# A helical minibinder against a DNA-binding protein

Target, a DNA-binding protein or one domain of it: MTELTKDDEYGIISKTMQNIRSLRAYAREITFEQLVEMQEKLNVVIEERREDAEREAAEREEREKKRQELIQLIQSEGFDLSELASGATDSGNKTKKAGKKAPAKYQFEENGQVVQWSGRGRTPKAIAEALASGRSLEEFLIEK

Starting binder: SENEARLARLQAILRLAERYIREETDEESRAMYKRMRFIVLNMILAAKIEIADERREARRRHGHQ

Structure prediction before any mutation:
């Protein structure tokens, strides 16, 4: 005698319940009272799942709000979390206040290319990526 | 000064990140907040260096007239 696996059993139930013609055929084989009992039990499970699904969705939404809040605050202070793609053009925004340019304090080398940064204004893309990967800014100090 | 105001803002962001780390139960999310905390700590370091340089430059101008 061959026993059905849980997967086999669930597959049979799923096909029958998800096809109205199959469900009607099955319903003819059971009593009306049995059909009502199945409906009642299914409703209990559906409501339990609905409550869980709503709670999980609310938790995901709250996490997303917290994440976006921190990203916005960090970016407002000049740390660009955007692209890992090749932005290629002008580094950083240099339209700050007029005045003396600060000397470079940080240096990052990548593939023979050198990126320097004074520590002021927007963080250069290469340095931002290094920090995001867990490297410390102290590693890039030119001299101190 | 502007750098001191920025330092104060960064310290507030750090406290927020630390709060989110304490409140979060999802491991992946908490790791993300820890990464953000690390970034903010480095921004704080840079701000402190800038403040120190401003003070050194001010002393140099007044001390060597």
């Amino acid at each position: 005698m061959t026993e059905l696996t849980k997967d086999d059993e669930y597959g049979i139930i799923s096909k029958t319940m998800q096809n109205i013609r199959s469900l009607r055929a099955y319903a003819r084989e059971i009593t009306f009272e049995q059909l009502v009992e199945m409906q009642e039990k299914l409703n209990v499970v559906i409501e339990e799942r609905r409550e869980d699904a709503e709670r999980e969705a609310a938790e995901r939404e709250e996490r997303e709000k917290k994440r976006q809040e921190l990203i916005q605050l960090i970016q407002s202070e000049g740390f660009d979390l955007s692209e890992l793609a090749s932005g290629a053009t002008d580094s950083g925004n240099k339209t700050k206040k007029a005045g003396k340019k600060a000397p470079a304090k940080y240096q990052f080398e990548e593939n023979g290319q050198v990126v320097q940064w004074s520590g002021r204004g927007r963080t250069p893309k290469a340095i931002a990526e290094a920090l995001a990967s867990g490297r410390s800014l102290e590693e890039f100090l030119i001299e101190k | 000064s502007e750098n001191e105001a920025r330092l104060a803002r960064l310290q507030a962001i750090l406290r927020l990140a630390e709060r989110y780390i304490r409140e979060e139960t999802d491991e992946e999310s908490r790791a993300m907040y820890k990464r953000m905390r690390f970034i903010v700590l480095n921004m704080i370091l840079a701000a402190k260096i800038e403040i120190a340089d401003e003070r050194r430059e001010a002393r140099r101008r007044h001390g060597h007239q």

The site includes a target helix running through Arg63, Leu70, Ile74 and Glu77, and a second region containing Lys105, Tyr106, Arg120 and residues 131 to 141. Binder helix 1 lies along the target helix, while binder helix 2 spans both regions.

All structures and effects on binding here are computed, not measured. Mutated residues are the binder's, and their contact partners are the target's. Each variant is made from and compared with the running best, initially the starting binder, and its mutations carry forward only if it takes that place.

## Helix 2 and its surroundings

Variant 1, Leu16Met+Val40Ile+Asp53Glu, alters residues that touch Glu69 and Leu70, rest on Ile74, and pair with Lys105, respectively. After these mutations, predicted affinity is lower. Met16 adds Leu73 and Ile40 keeps Ile74, but Glu53 loses the salt bridge, which may outweigh the extra packing.

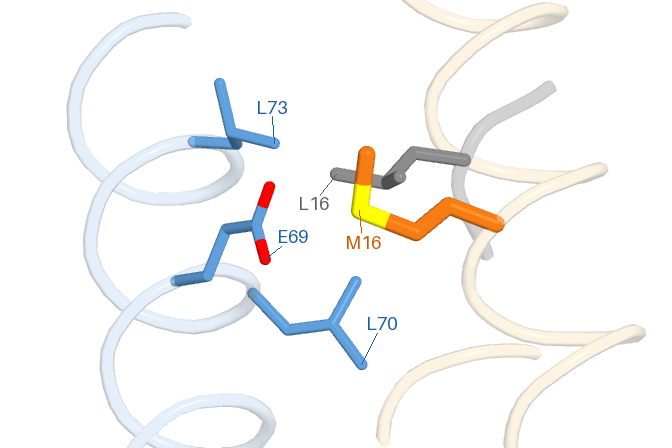
Leu16Met with target Glu69, Leu70 and Leu73 (old side chain gray, new orange, target residues blue). Only one of the repeated predictions is pictured each time, with dashes for its possible hydrogen bonds; the discussion ignores those that don't recur across predictions.

Variant 2, Phe38His, replaces a ring lying against Gly134, Arg135 and Ser136. Predicted engagement of the target is about unchanged. His38 hydrogen-bonds to the backbone of Gly134 and Arg135, while binder Asn42 loses its bond to Ser136, apparently an even trade.

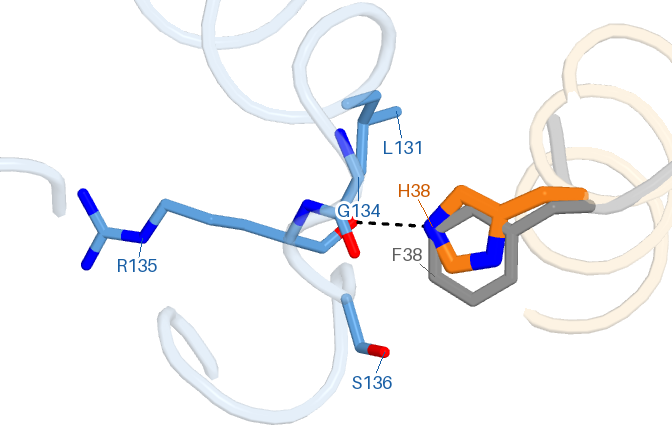
Phe38His with target Leu131, Gly134, Arg135 and Ser136.

Variant 3, Ala52Arg, changes a helix 2 residue with no steady partner. With this mutation, the binder is expected to bind better, and it becomes the running best. Arg52 has no steady partner either, so the contacts do not explain the gain.

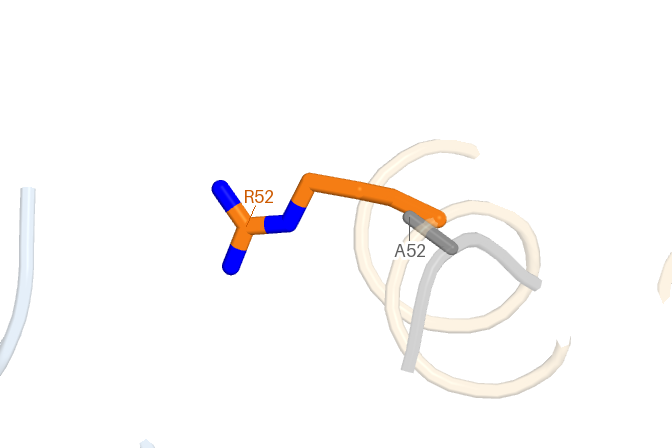
Ala52Arg, with no target residue near enough to draw.

Variant 4, Glu50Asp, shortens an acid that bridges to Lys105 and Arg120. Predicted affinity stays about the same. Asp50 retains only the Lys105 bridge, suggesting that one positive partner suffices here.

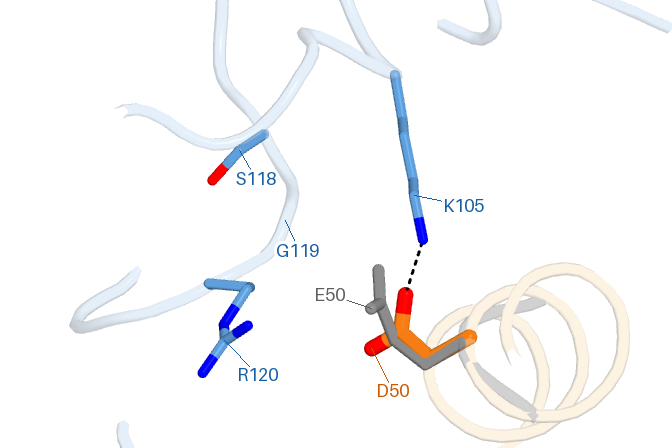
Glu50Asp with target Lys105, Ser118, Gly119 and Arg120.

Variant 5, Ile49Trp, enlarges a residue resting on Leu141. Modelled engagement wanes. Trp49 reaches Tyr106 as well, but binder Leu45 loses Glu138, so the bulky indole may disturb neighboring packing.

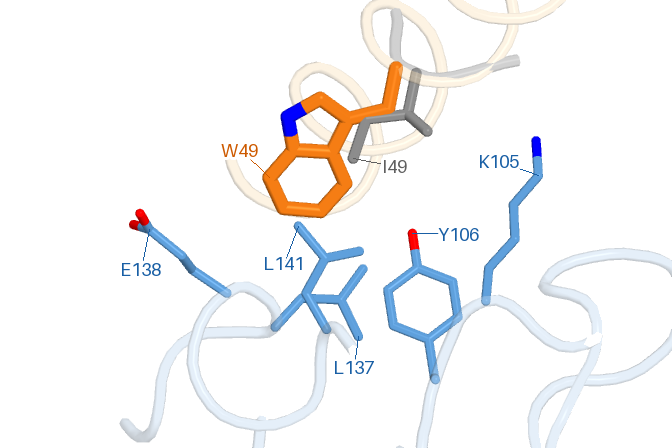
Ile49Trp with target Lys105, Tyr106, Leu137, Glu138 and Leu141.

## The nonpolar patches

Variant 6 is Asn3Asp+Met36Phe+Phe38His. Asn3 has no steady partner, Met36 covers Leu70, Ile71 and Ile74, and Phe38 lies along residues 134 to 136. The binder is predicted to bind better, making this the running best. Asp3 pairs with Arg120, Phe36 extends to Leu81 and Leu84, and His38 again bonds to the backbone. Since Phe38His alone is neutral, the new salt bridge or the broader nonpolar cover seems the likelier cause, though neither is isolated.

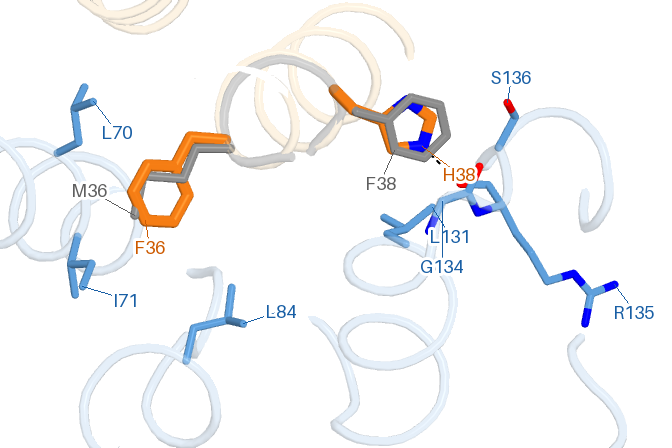
Met36Phe and Phe38His with target Leu70, Ile71, Leu84, Leu131, Gly134, Arg135 and Ser136.

Variant 7 is Arg35Met+Leu45Phe+Ile51Val. Arg35 grazes Ala132, Leu45 contacts Glu138, and Ile51 has no steady partner. Predicted affinity is higher, and all three mutations enter the running best. Phe45 spreads across Leu137, Glu138 and Leu141, Met35 and Val51 add no contacts, and binder Ser29 gains a hydrogen bond to Arg63. A ring covering the two leucines is a plausible contributor, but the credit cannot be divided.

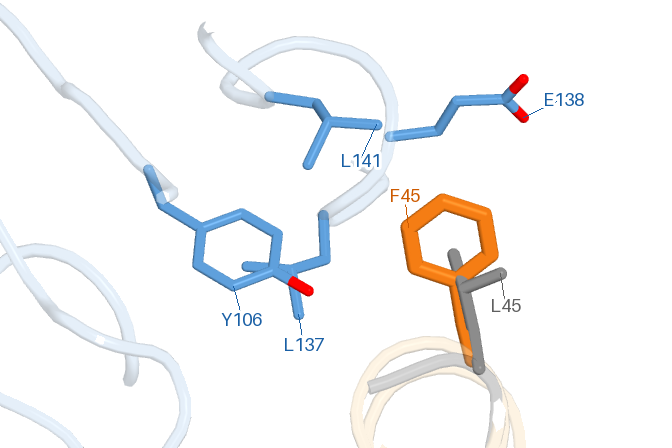
Leu45Phe with target Tyr106, Leu137, Glu138 and Leu141.

Variant 8 is Arg6Leu+Ile13Met+Phe45Tyr. Arg6 binds Glu77 through both charge and backbone, Ile13 touches Leu73, and Phe45 covers the patch just described. Computed engagement weakens. Met13 adds Ile74, but Leu6 merely rests on Glu77, and both Tyr45 and binder Ile49 lose Leu141. Either the lost polar bonds or the uncovered leucine could be responsible.

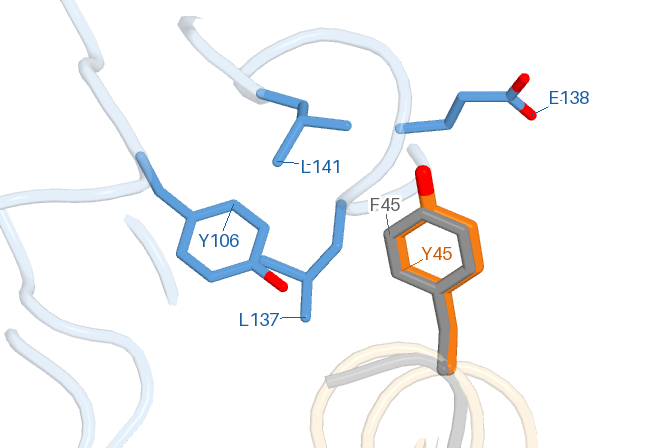
Phe45Tyr with target Tyr106, Leu137, Glu138 and Leu141.

## The Tyr106 region and the charged contacts

Variant 9, Ala46Met, lengthens a residue that only brushes Tyr106 and Leu137. If this mutation is made, the binder is expected to bind worse. Met46 contacts both and also Trp117, while binder Ile39 loses Ala132. The space probably suits a small residue, with a longer one nudging the helix away.

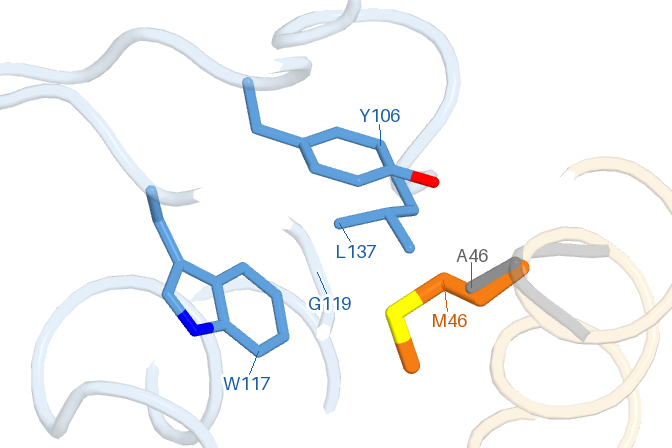
Ala46Met with target Tyr106, Trp117, Gly119 and Leu137.

Variant 10 is Asp26Ser+Met32Glu+Glu50Asp. Asp26 skims Arg63, Met32 lies against Arg67, and Glu50 pairs with Lys105 and Arg120. Predicted affinity is essentially the same. Ser26 still skims Arg63 and Glu32 gains a salt bridge to Arg67, while Asp50 gives up the Arg120 bridge and binder Ser29 leaves Arg63. These changes may cancel.

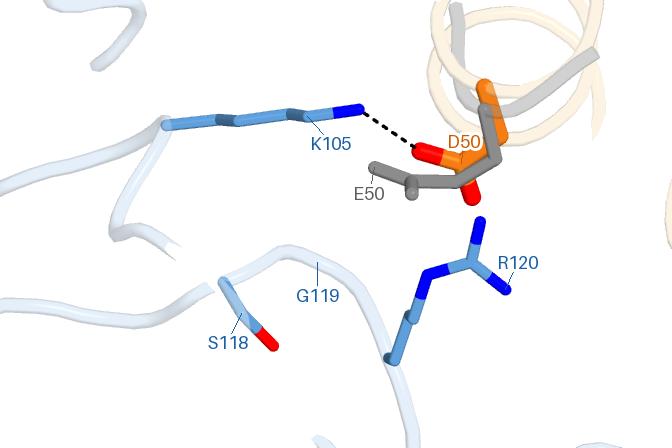
Glu50Asp with target Lys105, Ser118, Gly119 and Arg120.

Variant 11 is Arg6Tyr+Ala17Gln+Phe36Leu. Arg6 holds Glu77, Ala17 sits on Leu70, and Phe36 covers Leu70, Ile71, Ile74 and Leu81. Modelled engagement declines. Tyr6 keeps the backbone bond without the salt bridge, Gln17 stays on Leu70, and Leu36 no longer reaches Ile71 or Leu81. Lost charge pairing and thinner packing may both contribute.

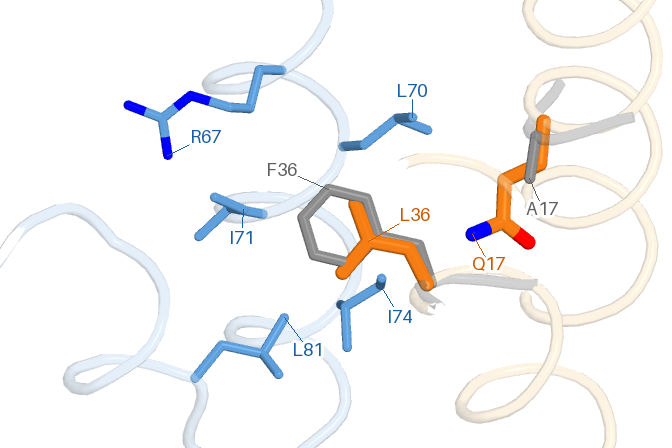
Phe36Leu and Ala17Gln with target Arg67, Leu70, Ile71, Ile74 and Leu81.

Variant 12, Asp3Ser+Ala46Leu+Glu50Arg, changes both acids paired with Arg120, one also paired with Lys105, and the alanine beside Tyr106. The binder is predicted to bind far worse. Ser3 has no steady partner, Leu46 presses against Tyr106, Trp117 and Leu137, and Arg50 puts positive charge near Arg120. Repulsion in place of salt bridges likely compounds crowding at position 46.

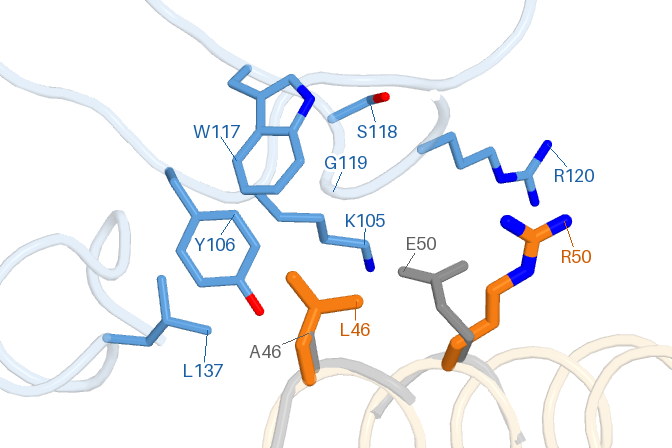
Glu50Arg and Ala46Leu with target Lys105, Tyr106, Trp117, Ser118, Gly119, Arg120 and Leu137.

Variant 13 is Arg9Glu+Met43Asn+Ala46Glu. Arg9 pairs with Glu77, Met43 lies on Glu77 and Phe79, and Ala46 borders Tyr106 and Leu137. Predicted affinity is far lower, and the binder cannot be placed reliably, so its contacts are unknown. An acid facing Glu77 and a polar group beside Phe79 are both plausible liabilities.

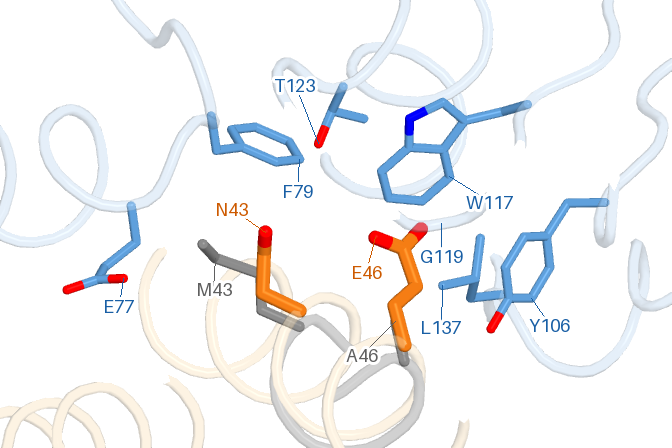
Met43Asn and Ala46Glu, overlaid on the earlier design's pose, with target Glu77, Phe79, Tyr106, Trp117, Gly119, Thr123 and Leu137.

Variant 14 is Arg6Lys+Glu24Gly+Ala46Glu. Arg6 bridges to Glu77, Glu24 in the binder's loop bridges to Arg63, and Ala46 lightly touches Tyr106 and Leu137. Computed engagement falls. Lys6 keeps the backbone bond but not the bridge, and Gly24 loses Arg63. Glu46 hydrogen-bonds to Tyr106 and meets Gly119, evidently too little to offset the lost bridges or its own bulk.

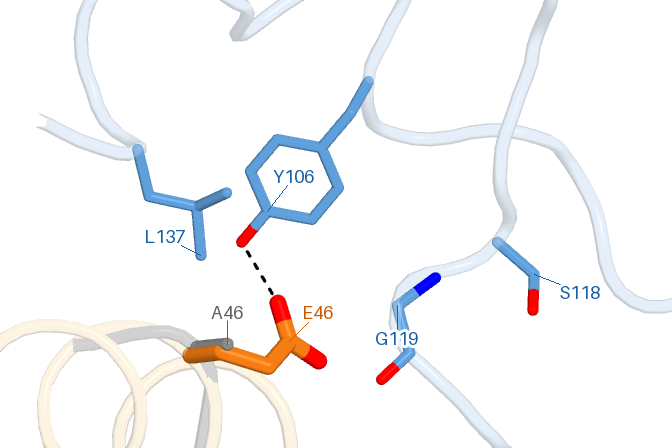
Ala46Glu with target Tyr106, Ser118, Gly119 and Leu137.

## Around target Leu70 and Leu137

Variant 15 is Arg9Met+Tyr20Arg+Asn42Glu. Arg9 pairs with Glu77, and Tyr20 lies on Lys66 and Leu70 while bonding to Glu69. Asn42 nestles among Leu131, Ser136 and Leu137, bonding to the Leu137 backbone. The binder is expected to bind far worse, and no dependable pose emerges. The cause is uncertain, though each mutation removes a group that made a polar bond.

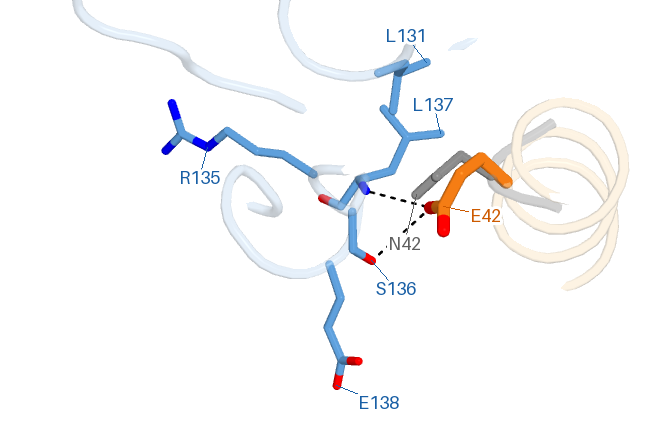
Asn42Glu with target Leu131, Arg135, Ser136, Leu137 and Glu138.

Variant 16, Ala17Tyr, puts a large ring where a methyl group meets Leu70. After this mutation, predicted affinity is far lower. Tyr17 bonds to the Leu70 backbone and reaches Ile74, but binder Leu16, Glu23 and Ser29 lose their links to Glu69, Lys66 and Arg63, respectively. The ring probably wedges the helices of binder and target apart.

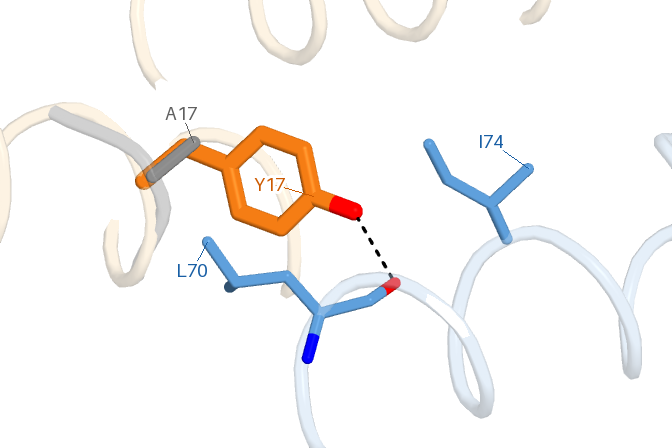
Ala17Tyr with target Leu70 and Ile74.

Variant 17, Ala17Tyr+Asn42Tyr+Glu50Gln, alters the alanine on Leu70, the asparagine bonded to Leu137, and the acid between Lys105 and Arg120. Modelled engagement drops sharply, leaving no trustworthy pose to inspect. Ala17Tyr alone already causes a large predicted loss, so the other mutations cannot be judged separately.

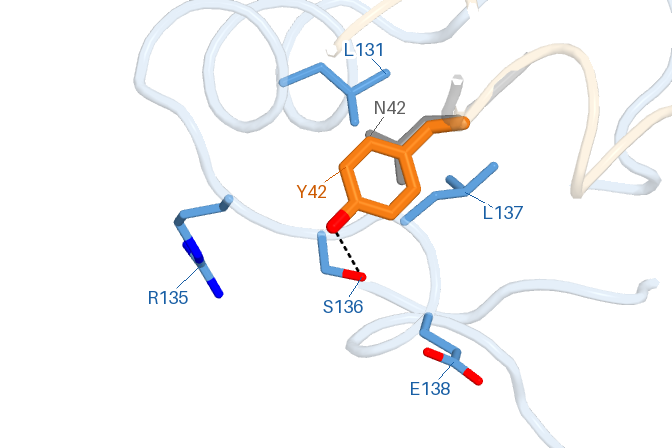
Asn42Tyr with target Leu131, Arg135, Ser136, Leu137 and Glu138.

Variant 18 is Tyr20Arg+Glu24Leu+Glu50Arg. Tyr20 touches Lys66, Glu69 and Leu70, Glu24 pairs with Arg63, and Glu50 with Lys105 and Arg120. The binder is predicted to bind far worse. Arg20 retains only Lys66, Leu24 has no steady partner, and Arg50 sits against Gly119 and the like-charged Arg120. Helix 1 sheds further contacts, suggesting that poorly matched charges loosen the wider interface.

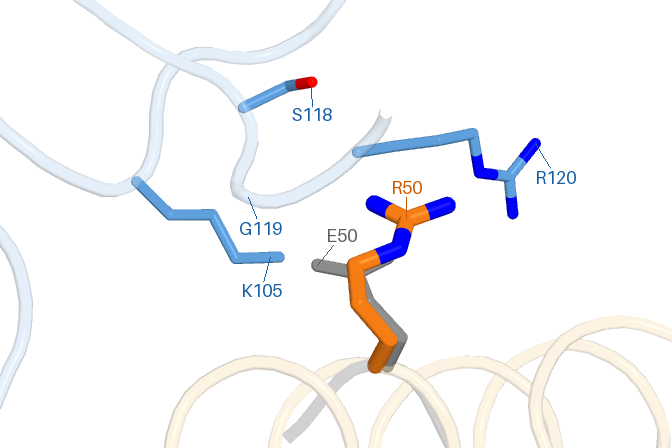
Glu50Arg with target Lys105, Ser118, Gly119 and Arg120.

## The interface as a whole

The overall best is variant 7, carrying Asn3Asp+Arg35Met+Met36Phe+Phe38His+Leu45Phe+Ile51Val+Ala52Arg. It has a confidently modelled interface and is predicted to bind far better than the starting binder.

Final binder: SEDEARLARLQAILRLAERYIREETDEESRAMYKMFRHIVLNMIFAAKIEVRDERREARRRHGHQ

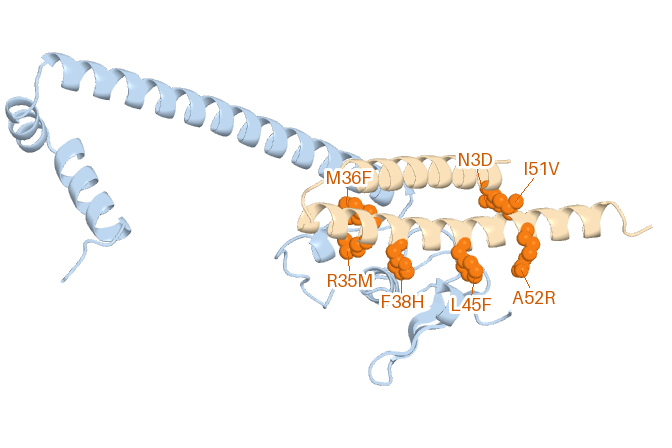
The final complex, with the target pale blue, the binder pale orange and side chains differing from the start as orange spheres.

The predictions favor nonpolar cover on two target patches: binder Phe36 over Leu70, Ile71, Ile74 and Leu81, and binder Phe45 with Ile49 over the Leu137 and Leu141 region. Binder Met43 covers Phe79, while Tyr20 and Asn42 combine packing with hydrogen bonds.

Around these, they favor complementary charges: binder arginines at 6 and 9 for target Glu77, and acids at 3, 24, 50 and 53 for target Arg120, Arg63 and Lys105. Most of these preferences rest on combined mutations. Single mutations show that position 50 accepts Glu or Asp, that 38 accepts Phe or His, and that Arg52 helps for reasons the contacts leave open.

The predictions disfavor enlarging binder Ala17 or Ala46, placing tryptophan at 49, and bringing positive charge toward target Arg120. On this target, a larger side chain appears useful only where it fits without displacing its neighbors' contacts.